# Two Helices Against the UspA Domain Protein

Our target is the UspA domain protein from *Thioalkalivibrio*, and a small designed protein is meant to bind it.

Target sequence: MELKTMLVPVDGSANAWRAVEVAADLAAKYQTRVVLVSVLLQGEVPPHIRKLSDLPDPNDPPLAVGGAAVGSSVPPKVLRDIAKKLNEQAHEYFTALGVTDIGHHVEDGSPAKVILQQAEYHDVDMIVMGSRGLGGLQGLLAGSVSHKVQQLARCIVVTVN

Starting binder sequence: MSEEEIKAYAIILLYIVEAIQVKGMFPYARKWIDELESEASDEELKKVLEEARELLKLAEEGKAPKSAIEALREKALKILSQ

Structure prediction before any mutation:
């Protein structure tokens, strides 16, 4: 198997960080190019955040990005800066293990759709991702993003617990 | 601190809680805690950051209880929901 390029989604969840650890070990061994993707949720909010009575006030604009921002006053710029920091943190981890060919992307949209689009655009051989994201521990159906990616990806998908 | 700043820090606290659960990420969790402590003026946020630091110390020793991790997450979510 030739492992030229892998995609590693980063959402800051523990499962995503465990996936980064697995991906870094593989990429170091195969000298793989790594594409890091952080996805800003476009108006999608994990159910546990929504249940905190953060439904939009009629006098406030609805949030279009950031799942943790739940109709809050947190600016989209702050969410984008956090996403960039998550990518930077993952980059430093890969670099510490000797991986040097690393690209970053921060994208707005539905996580599964963005991941699949980025995988096709970069012609990746493998996606390495957490089995669950930030919402899976608080009553959100676990693994919906990873299940969609597994169903629709045209490359190897590794899911990590 | 403005309400927006407190909520932004509460979001970062949620990411710290996640990083504390993964050994390879402990140095980054510590860096985030250090940065937020240097900037935080809100008393509730300061208390939660102290708890995060103590939980990280336990995690580095392999002794962080899942219940403590969940309790810290709930505190961060409470701040965010205000």
């Amino acid at each position: 198997m030739e492992l030229k390029t892998m995609l590693v989604p980063v959402d800051g969840s523990a499962n995503a960080w465990r996936a980064v650890e697995v991906a870094a070990d593989l990429a170091a061994k195969y000298q793989t190019r790594v594409v890091l993707v952080s996805v800003l949720l476009q108006g999608e909010v994990p159910p546990h955040i929504r249940k905190l009575s953060d439904l939009p006030d009629p006098n406030d604009p609805p949030l279009a990005v950031g799942g943790a921002a739940v109709g809050s006053s947190v600016p989209p710029k702050v969410l984008r800066d956090i996403a960039k920091k998550l990518n930077e943190q993952a980059h430093e981890y890969f670099t510490a293990l000797g991986v040097t060919d690393i690209g970053h992307h921060v994208e707005d949209g539905s996580p599964a759709k963005v991941i699949l689009q980025q995988a096709e655009y970069h012609d990746v051989d493998m996606i390495v991702m957490g089995s669950r994201g930030l919402g899976g521990l608080q009553g959100l159906l676990a693994g919906s993003v990873s299940h969609k990616v597994q169903q629709l990806a045209r490359c190897i998908v590794v899911t990590v617990n | 601190m403005s309400e927006e700043e407190i909520k932004a820090y509460a979001i970062i606290l949620l990411y710290i809680v996640e990083a504390i659960q993964v050994k390879g990420m402990f140095p980054y969790a510590r860096k985030w805690i250090d940065e937020l402590e240097s900037e935080a003026s809100d008393e509730e946020l300061k208390k939660v950051l102290e708890e995060a630091r103590e939980l990280l110390k336990l995690a580095e020793e392999g002794k962080a209880p899942k219940s403590a991790i969940e309790a810290l997450r709930e505190k961060a979510l409470k701040i965010l929901s205000q």

Every structure and every outcome here is computed, not measured: a model judged predicted interfaces, and no binding was tested.

## Where the second helix begins

Trial 1 made one change, G24F, at the start of the binder's second helix. Gly24 has no side chain to offer, and its only contact was a hydrogen bond from its backbone to the target's Glu21. What would a large aromatic ring do there?

The variant was predicted to bind better, so it became the reference. Phe24 packed against the target's Trp17, Val20, Glu21 and Tyr93. The likely reason is that a bare spot beside two aromatic residues gained a nonpolar surface to cover them.

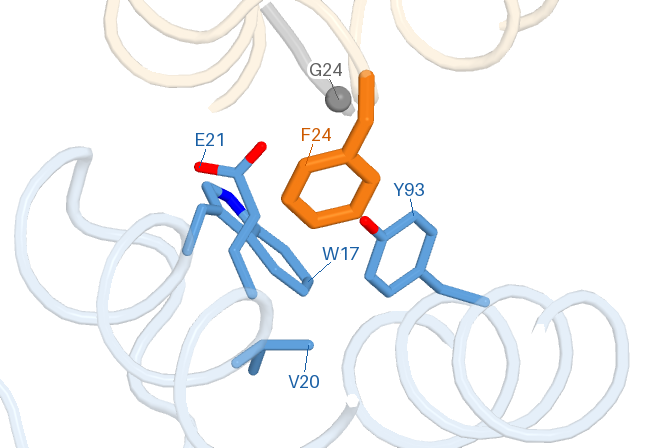
G24F, with the old residue in gray, the new side chain in orange and the target's Trp17, Val20, Glu21 and Tyr93 in blue. Throughout, dashed lines are the polar contacts of just the one model drawn; only those that persist from model to model count as bonds in the text.

## The first helix and its neighbors

Trial 2 paired I12F on the first helix with W32F on the second. Ile12 only brushed the target's Ile82, while Trp32 lay against Lys85, Leu86 and Gln89.

This pair was predicted to bind worse, and the reference stayed put. Phe12 did pack on Ile82, but Phe32 lost Leu86 and the whole binder shifted. Phenylalanine is smaller than tryptophan, which may have cost some coverage, though the two changes can't be separated.

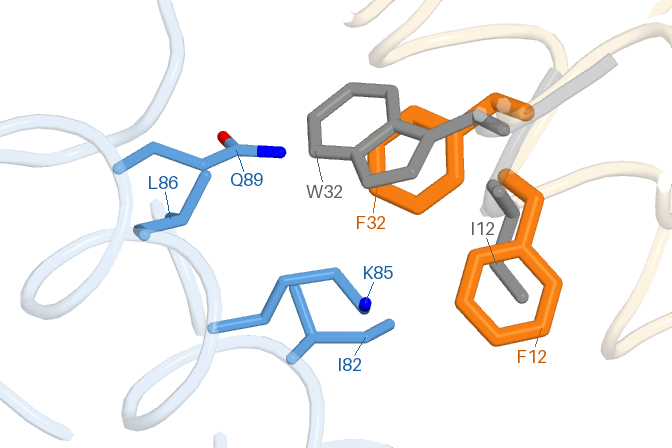
I12F and W32F, shown with the target's Ile82, Lys85, Leu86 and Gln89.

Trial 3 stayed on the first helix with E4Q and Y15E. Glu4 rested on the target's Pro75. Tyr15 sat deeper in the site, touching Gly12, Val65, Ile82, Leu86 and Leu134.

The prediction was far worse, and the reference held. The model found no pose it trusted, so there are no new contacts to read. A plausible culprit is the negative charge of Glu15 among mostly nonpolar neighbors, but E4Q came along too.

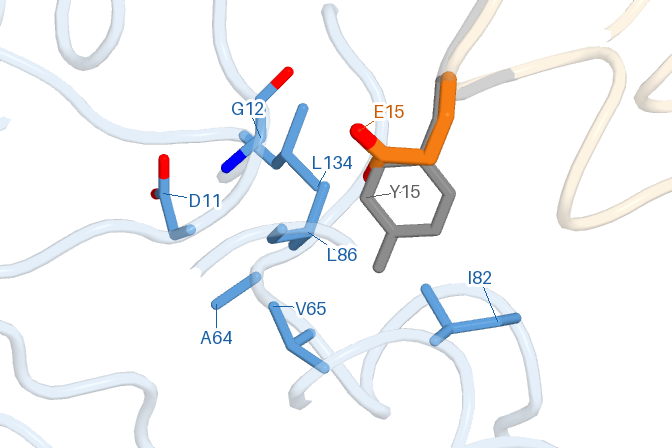
Y15E, laid onto the earlier design's pose, with the target's Asp11, Gly12, Ala64, Val65, Ile82, Leu86 and Leu134.

Trial 4 returned to position 15 with a neutral side chain, Y15Q, and added Y28R and L77F. Tyr15 had the contacts just described. Tyr28, on the second helix, packed on the target's Gln89 and Glu92 and hydrogen-bonded to Glu92. Leu77, on the last helix, just grazed Leu52.

Predicted binding came out about the same, so the reference did not move. Gln15 made only light contacts, and Trp32 let go of Lys85, Leu86 and Gln89. Against that, Arg28 formed a salt bridge with Glu92 and a hydrogen bond to Gln89, and Phe77 packed on Ala68 and Leu137. Perhaps the new contacts, including that pairing of opposite charges, offset the losses.

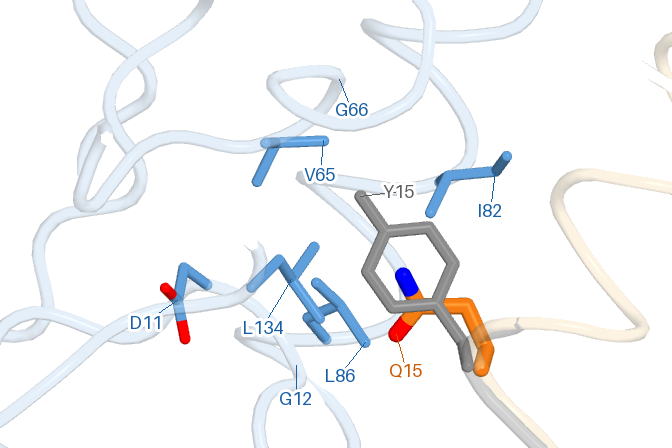
Y15Q, shown with the target's Asp11, Gly12, Val65, Gly66, Ile82, Leu86 and Leu134.

## The Lys85 edge and the Val74 side

Trial 5 was a single change, E35Q, on the second helix. Glu35 held a salt bridge with the target's Lys85. How much was that bridge worth?

Little, according to the model: predicted binding was about the same, and the reference stayed. Gln35 carries no charge, so the salt bridge was gone, and no steady contact replaced it. Tyr15 also lost its touch on Val65.

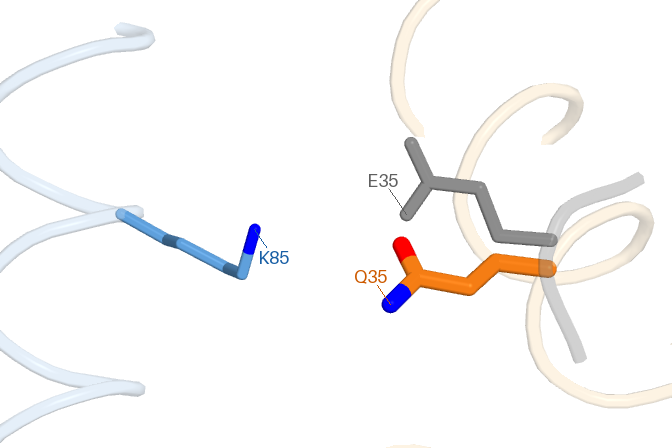
E35Q, shown with the target's Lys85.

Trial 6 combined I11V and R73K. Ile11, on the first helix, packed on the target's Ala69 and Val74. Arg73, on the last helix, had no steady contact.

Again there was no real difference in predicted binding, and the reference was kept. Val11 lightly touched Val74, Leu79 and Ile82, and Lys73 still reached nothing steadily. Both swaps were mild, one nonpolar for nonpolar and one positive for positive, which may be why so little changed.

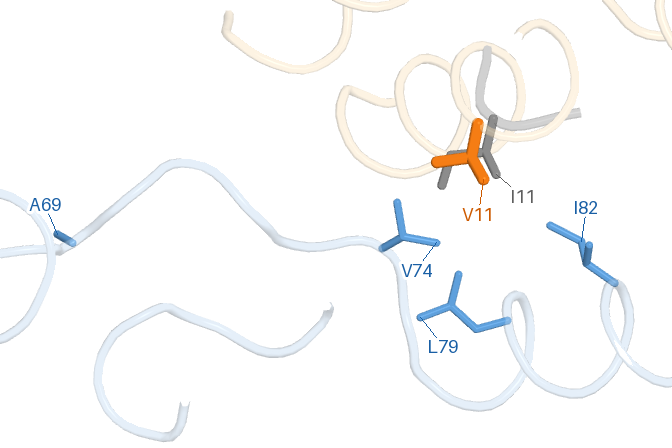
I11V, shown with the target's Ala69, Val74, Leu79 and Ile82.

## Across both helices

Trial 7 brought three changes: F24R, Y28L and L77A. Phe24 covered the target's Trp17, Val20, Glu21 and Tyr93. Tyr28 packed on Gln89 and Glu92 with a hydrogen bond to Glu92, and Leu77 still only grazed Leu52.

This variant was predicted to bind far worse, and the reference survived. Arg24 kept Glu21 and Tyr93 but lost Trp17 and Val20. Leu28 packed on Trp17 and Gln89 without the hydrogen bond, and Ala77 barely met Leu137. A charged side chain probably suits the ground under Phe24 less well, though three changes share the blame.

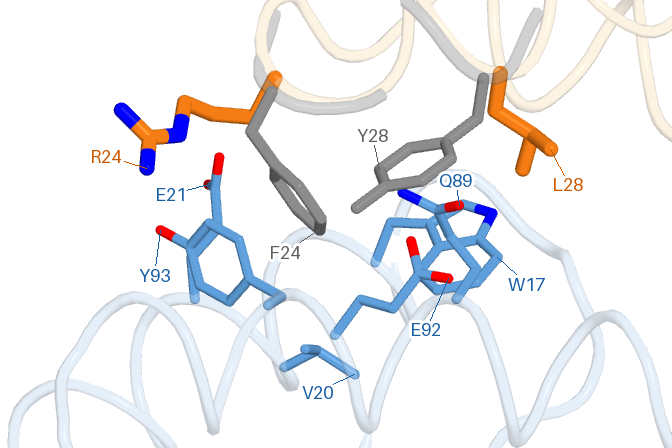
F24R and Y28L, shown with the target's Trp17, Val20, Glu21, Gln89, Glu92 and Tyr93.

Trial 8 moved to the first helix with E4R, Y15F and Q21V. Glu4 sat on the target's Pro75, and Tyr15 filled its usual pocket. Gln21 packed on Ala14, while its backbone hydrogen-bonded to Arg18.

The model ranked it far worse, leaving the reference in place. The binder shifted: Phe15 kept Gly12, Ile82 and Leu134 but lost Val65 and Leu86, and Val21 and Arg4 made only faint contacts. The thinner interface fits the drop, but it doesn't tell us which change mattered most.

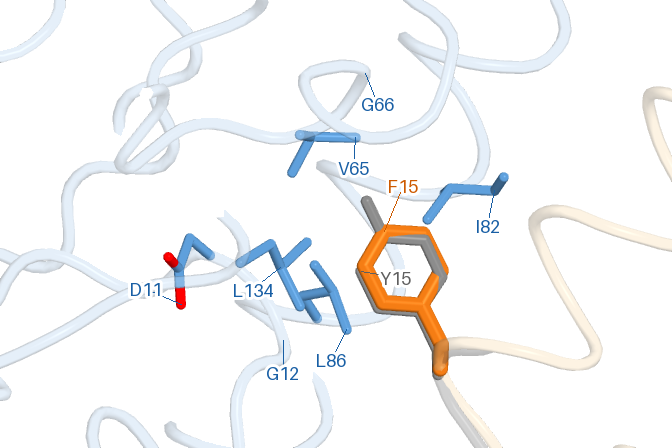
Y15F, shown with the target's Asp11, Gly12, Val65, Gly66, Ile82, Leu86 and Leu134.

Trial 9 changed one residue, E18L. Glu18 packed on the target's Gly12, Ser13 and Leu134, and its side chain hydrogen-bonded to the backbone of Ala14.

Predicted binding was far worse, so the reference stood. This time a single change carries the whole effect. No trustworthy pose came back, but leucine cannot make the hydrogen bond that glutamate made, and that loss is the likeliest reason.

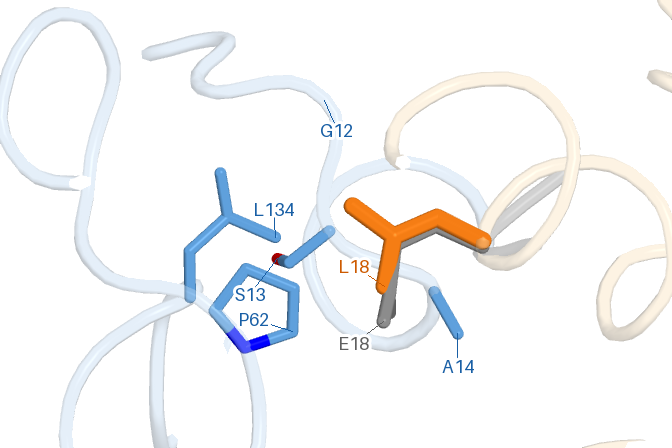
E18L, laid onto the earlier design's pose, with the target's Gly12, Ser13, Ala14, Pro62 and Leu134.

Trial 10 joined F24R, Y28F and E35R, all on the second helix. The old residues were Phe24 over Trp17 and its neighbors, Tyr28 at Gln89 and Glu92, and Glu35 bridged to the target's Lys85.

The result was predicted to be far worse, and the reference remained. The model could not settle on a pose. Arg35 would put a positive charge near the positive Lys85, a likely source of repulsion, but Arg24 was present as well.

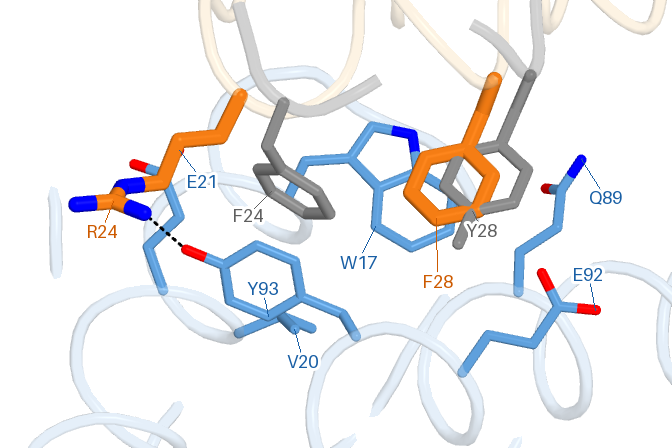
F24R and Y28F, shown with the target's Trp17, Val20, Glu21, Gln89, Glu92 and Tyr93.

## The Trp17 and Glu92 surface

Trial 11 paired M25A with K31R on the second helix. Met25 packed on the target's Trp17, and Lys31 had no steady partner.

The pair was predicted to bind better and became the new reference. Ala25 still touched Trp17, and Arg31 formed a salt bridge with Glu92. Tyr28 swapped its contacts with Glu92 for packing on Trp17 and a hydrogen bond to the backbone of Gln89. The new pairing of opposite charges may have helped, but M25A was never tested alone.

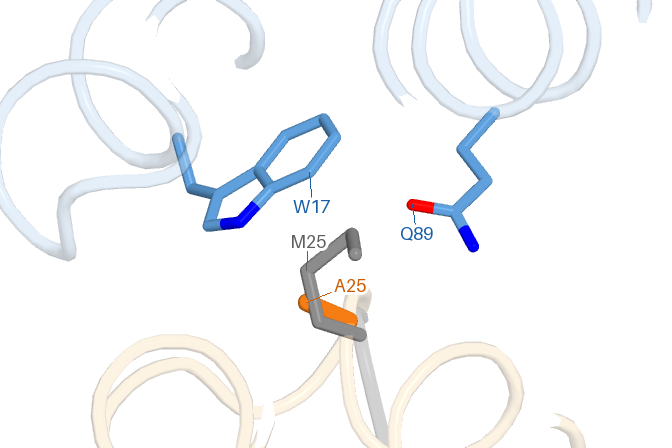
M25A, shown with the target's Trp17 and Gln89.

Trial 12 built on that design with A19Q, F24I and Y28F. Ala19, on the first helix, scarcely met the target's Trp17. Phe24 covered Trp17, Val20, Glu21 and Tyr93, and Tyr28 had the contacts it had just acquired.

Predicted binding improved again, and this variant took over as the reference. Gln19 packed on Trp17 and hydrogen-bonded to Gln89. Ile24 kept all four of Phe24's contacts, and Phe28 packed on Trp17, Gln89, Glu92 and Tyr93. The broader contact around Trp17 probably contributed, but the gain belongs to the trio.

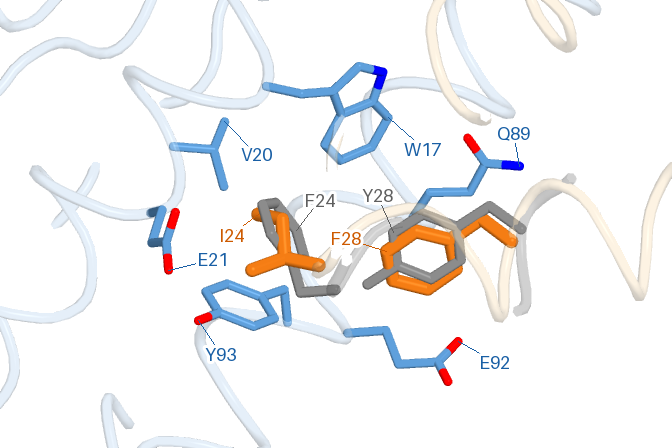
F24I and Y28F, shown with the target's Trp17, Val20, Glu21, Gln89, Glu92 and Tyr93.

Trial 13 tried V22L and F28H. Val22, in the loop between the helices, packed on the target's Ala14, Trp17 and Arg18. Phe28 had the four contacts just listed.

The variant was predicted to bind far worse, and the reference held. With no reliable pose, the contacts explain neither the drop nor which change caused it.

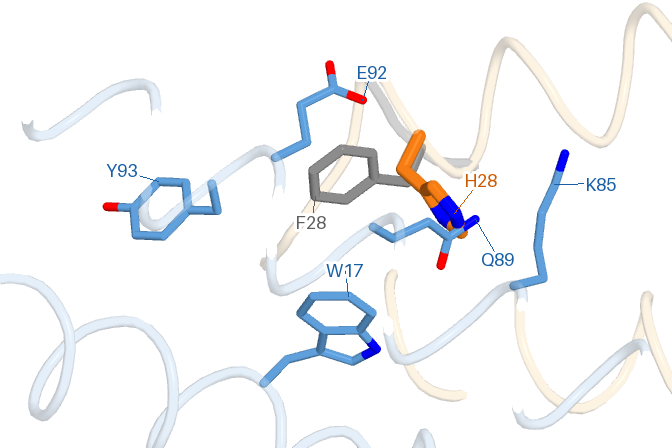
F28H, laid onto the earlier design's pose, with the target's Trp17, Lys85, Gln89, Glu92 and Tyr93.

Trial 14 made the single change Q19N, trimming the side chain that packed on the target's Trp17 and hydrogen-bonded to Gln89.

It was predicted to be far worse, so the reference stayed. Asn19 hydrogen-bonded to the backbone of Gly12 instead, and Phe28 lost Glu92 and Tyr93. The shorter side chain probably could not keep the old contacts. Still, the size of the drop is puzzling, since the even smaller alanine had served in earlier references.

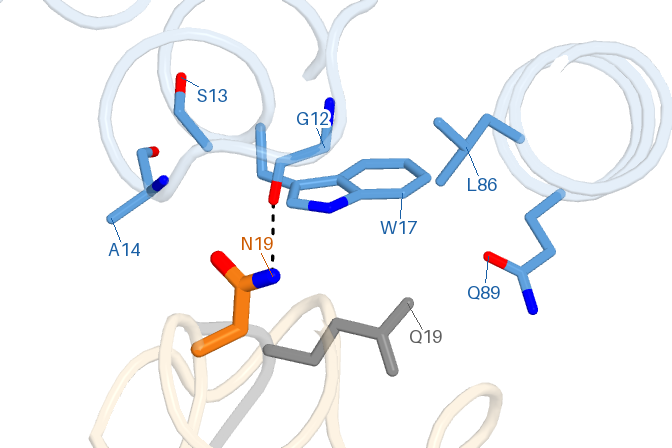
Q19N, shown with the target's Gly12, Ser13, Ala14, Trp17, Leu86 and Gln89.

## Lys85 once more

Trial 15 was E35D, which kept the negative charge facing the target's Lys85 but shortened the side chain.

Predicted binding barely differed, and the reference was retained. Asp35 made no steady contact, probably because it is shorter, and Ala8 lost Val78.

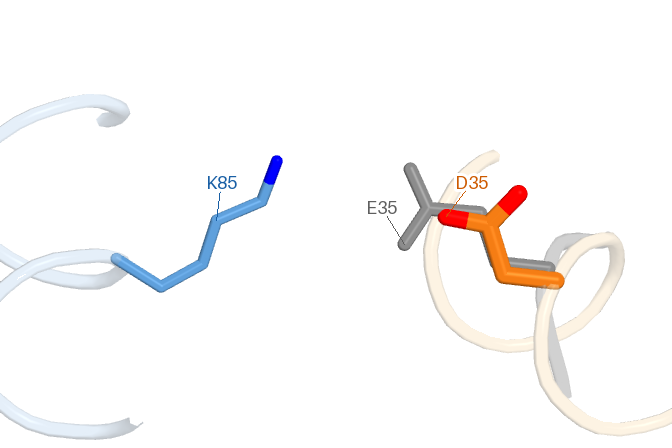
E35D, shown with the target's Lys85.

The best design overall is therefore the one from trial 12. It differs from the start by A19Q, G24I, M25A, K31R and Y28F, and it is predicted to bind far better.

Final binder sequence: MSEEEIKAYAIILLYIVEQIQVKIAFPFARRWIDELESEASDEELKKVLEEARELLKLAEEGKAPKSAIEALREKALKILSQ

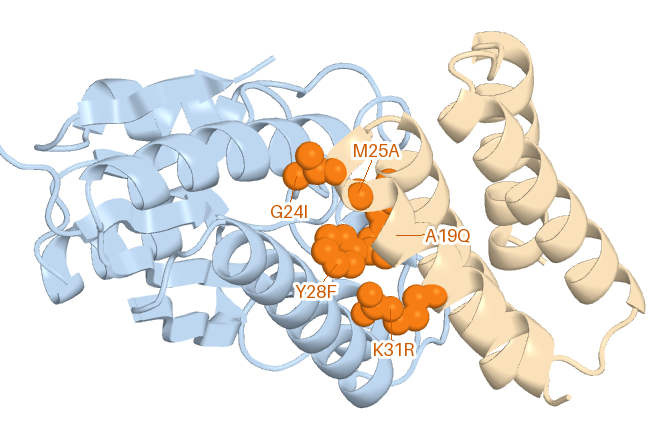
The whole final complex, with the target in pale blue, the binder in pale orange and the side chains that differ from the start as orange spheres.

## What this target wants from a binder

The predictions favor a nonpolar side chain at binder position 24, over the target's Trp17, Val20 and Tyr93. Phenylalanine helped there on its own, and isoleucine worked within a successful trio. Arginine appeared only in variants that fell far behind, always with other changes.

At position 18, keep glutamate, which hydrogen-bonds to the target's Ala14 backbone; leucine alone was very costly. At position 19, glutamine suits Trp17 and Gln89, and asparagine is best avoided.

Position 28 depends on its surroundings. Phenylalanine sits well in the final design, and arginine was tolerated in an earlier one, while leucine and histidine appeared only in poor combinations. Arginine at 31 offers a charge partner for Glu92.

Position 15 favors tyrosine, with a warning against negative charge, though every test there was mixed with others. Tryptophan at 32 is a sensible choice to keep, on similarly mixed evidence.

Finally, the salt bridge from position 35 to Lys85 looks dispensable: losing it changed little. A positive charge there is still a poor bet.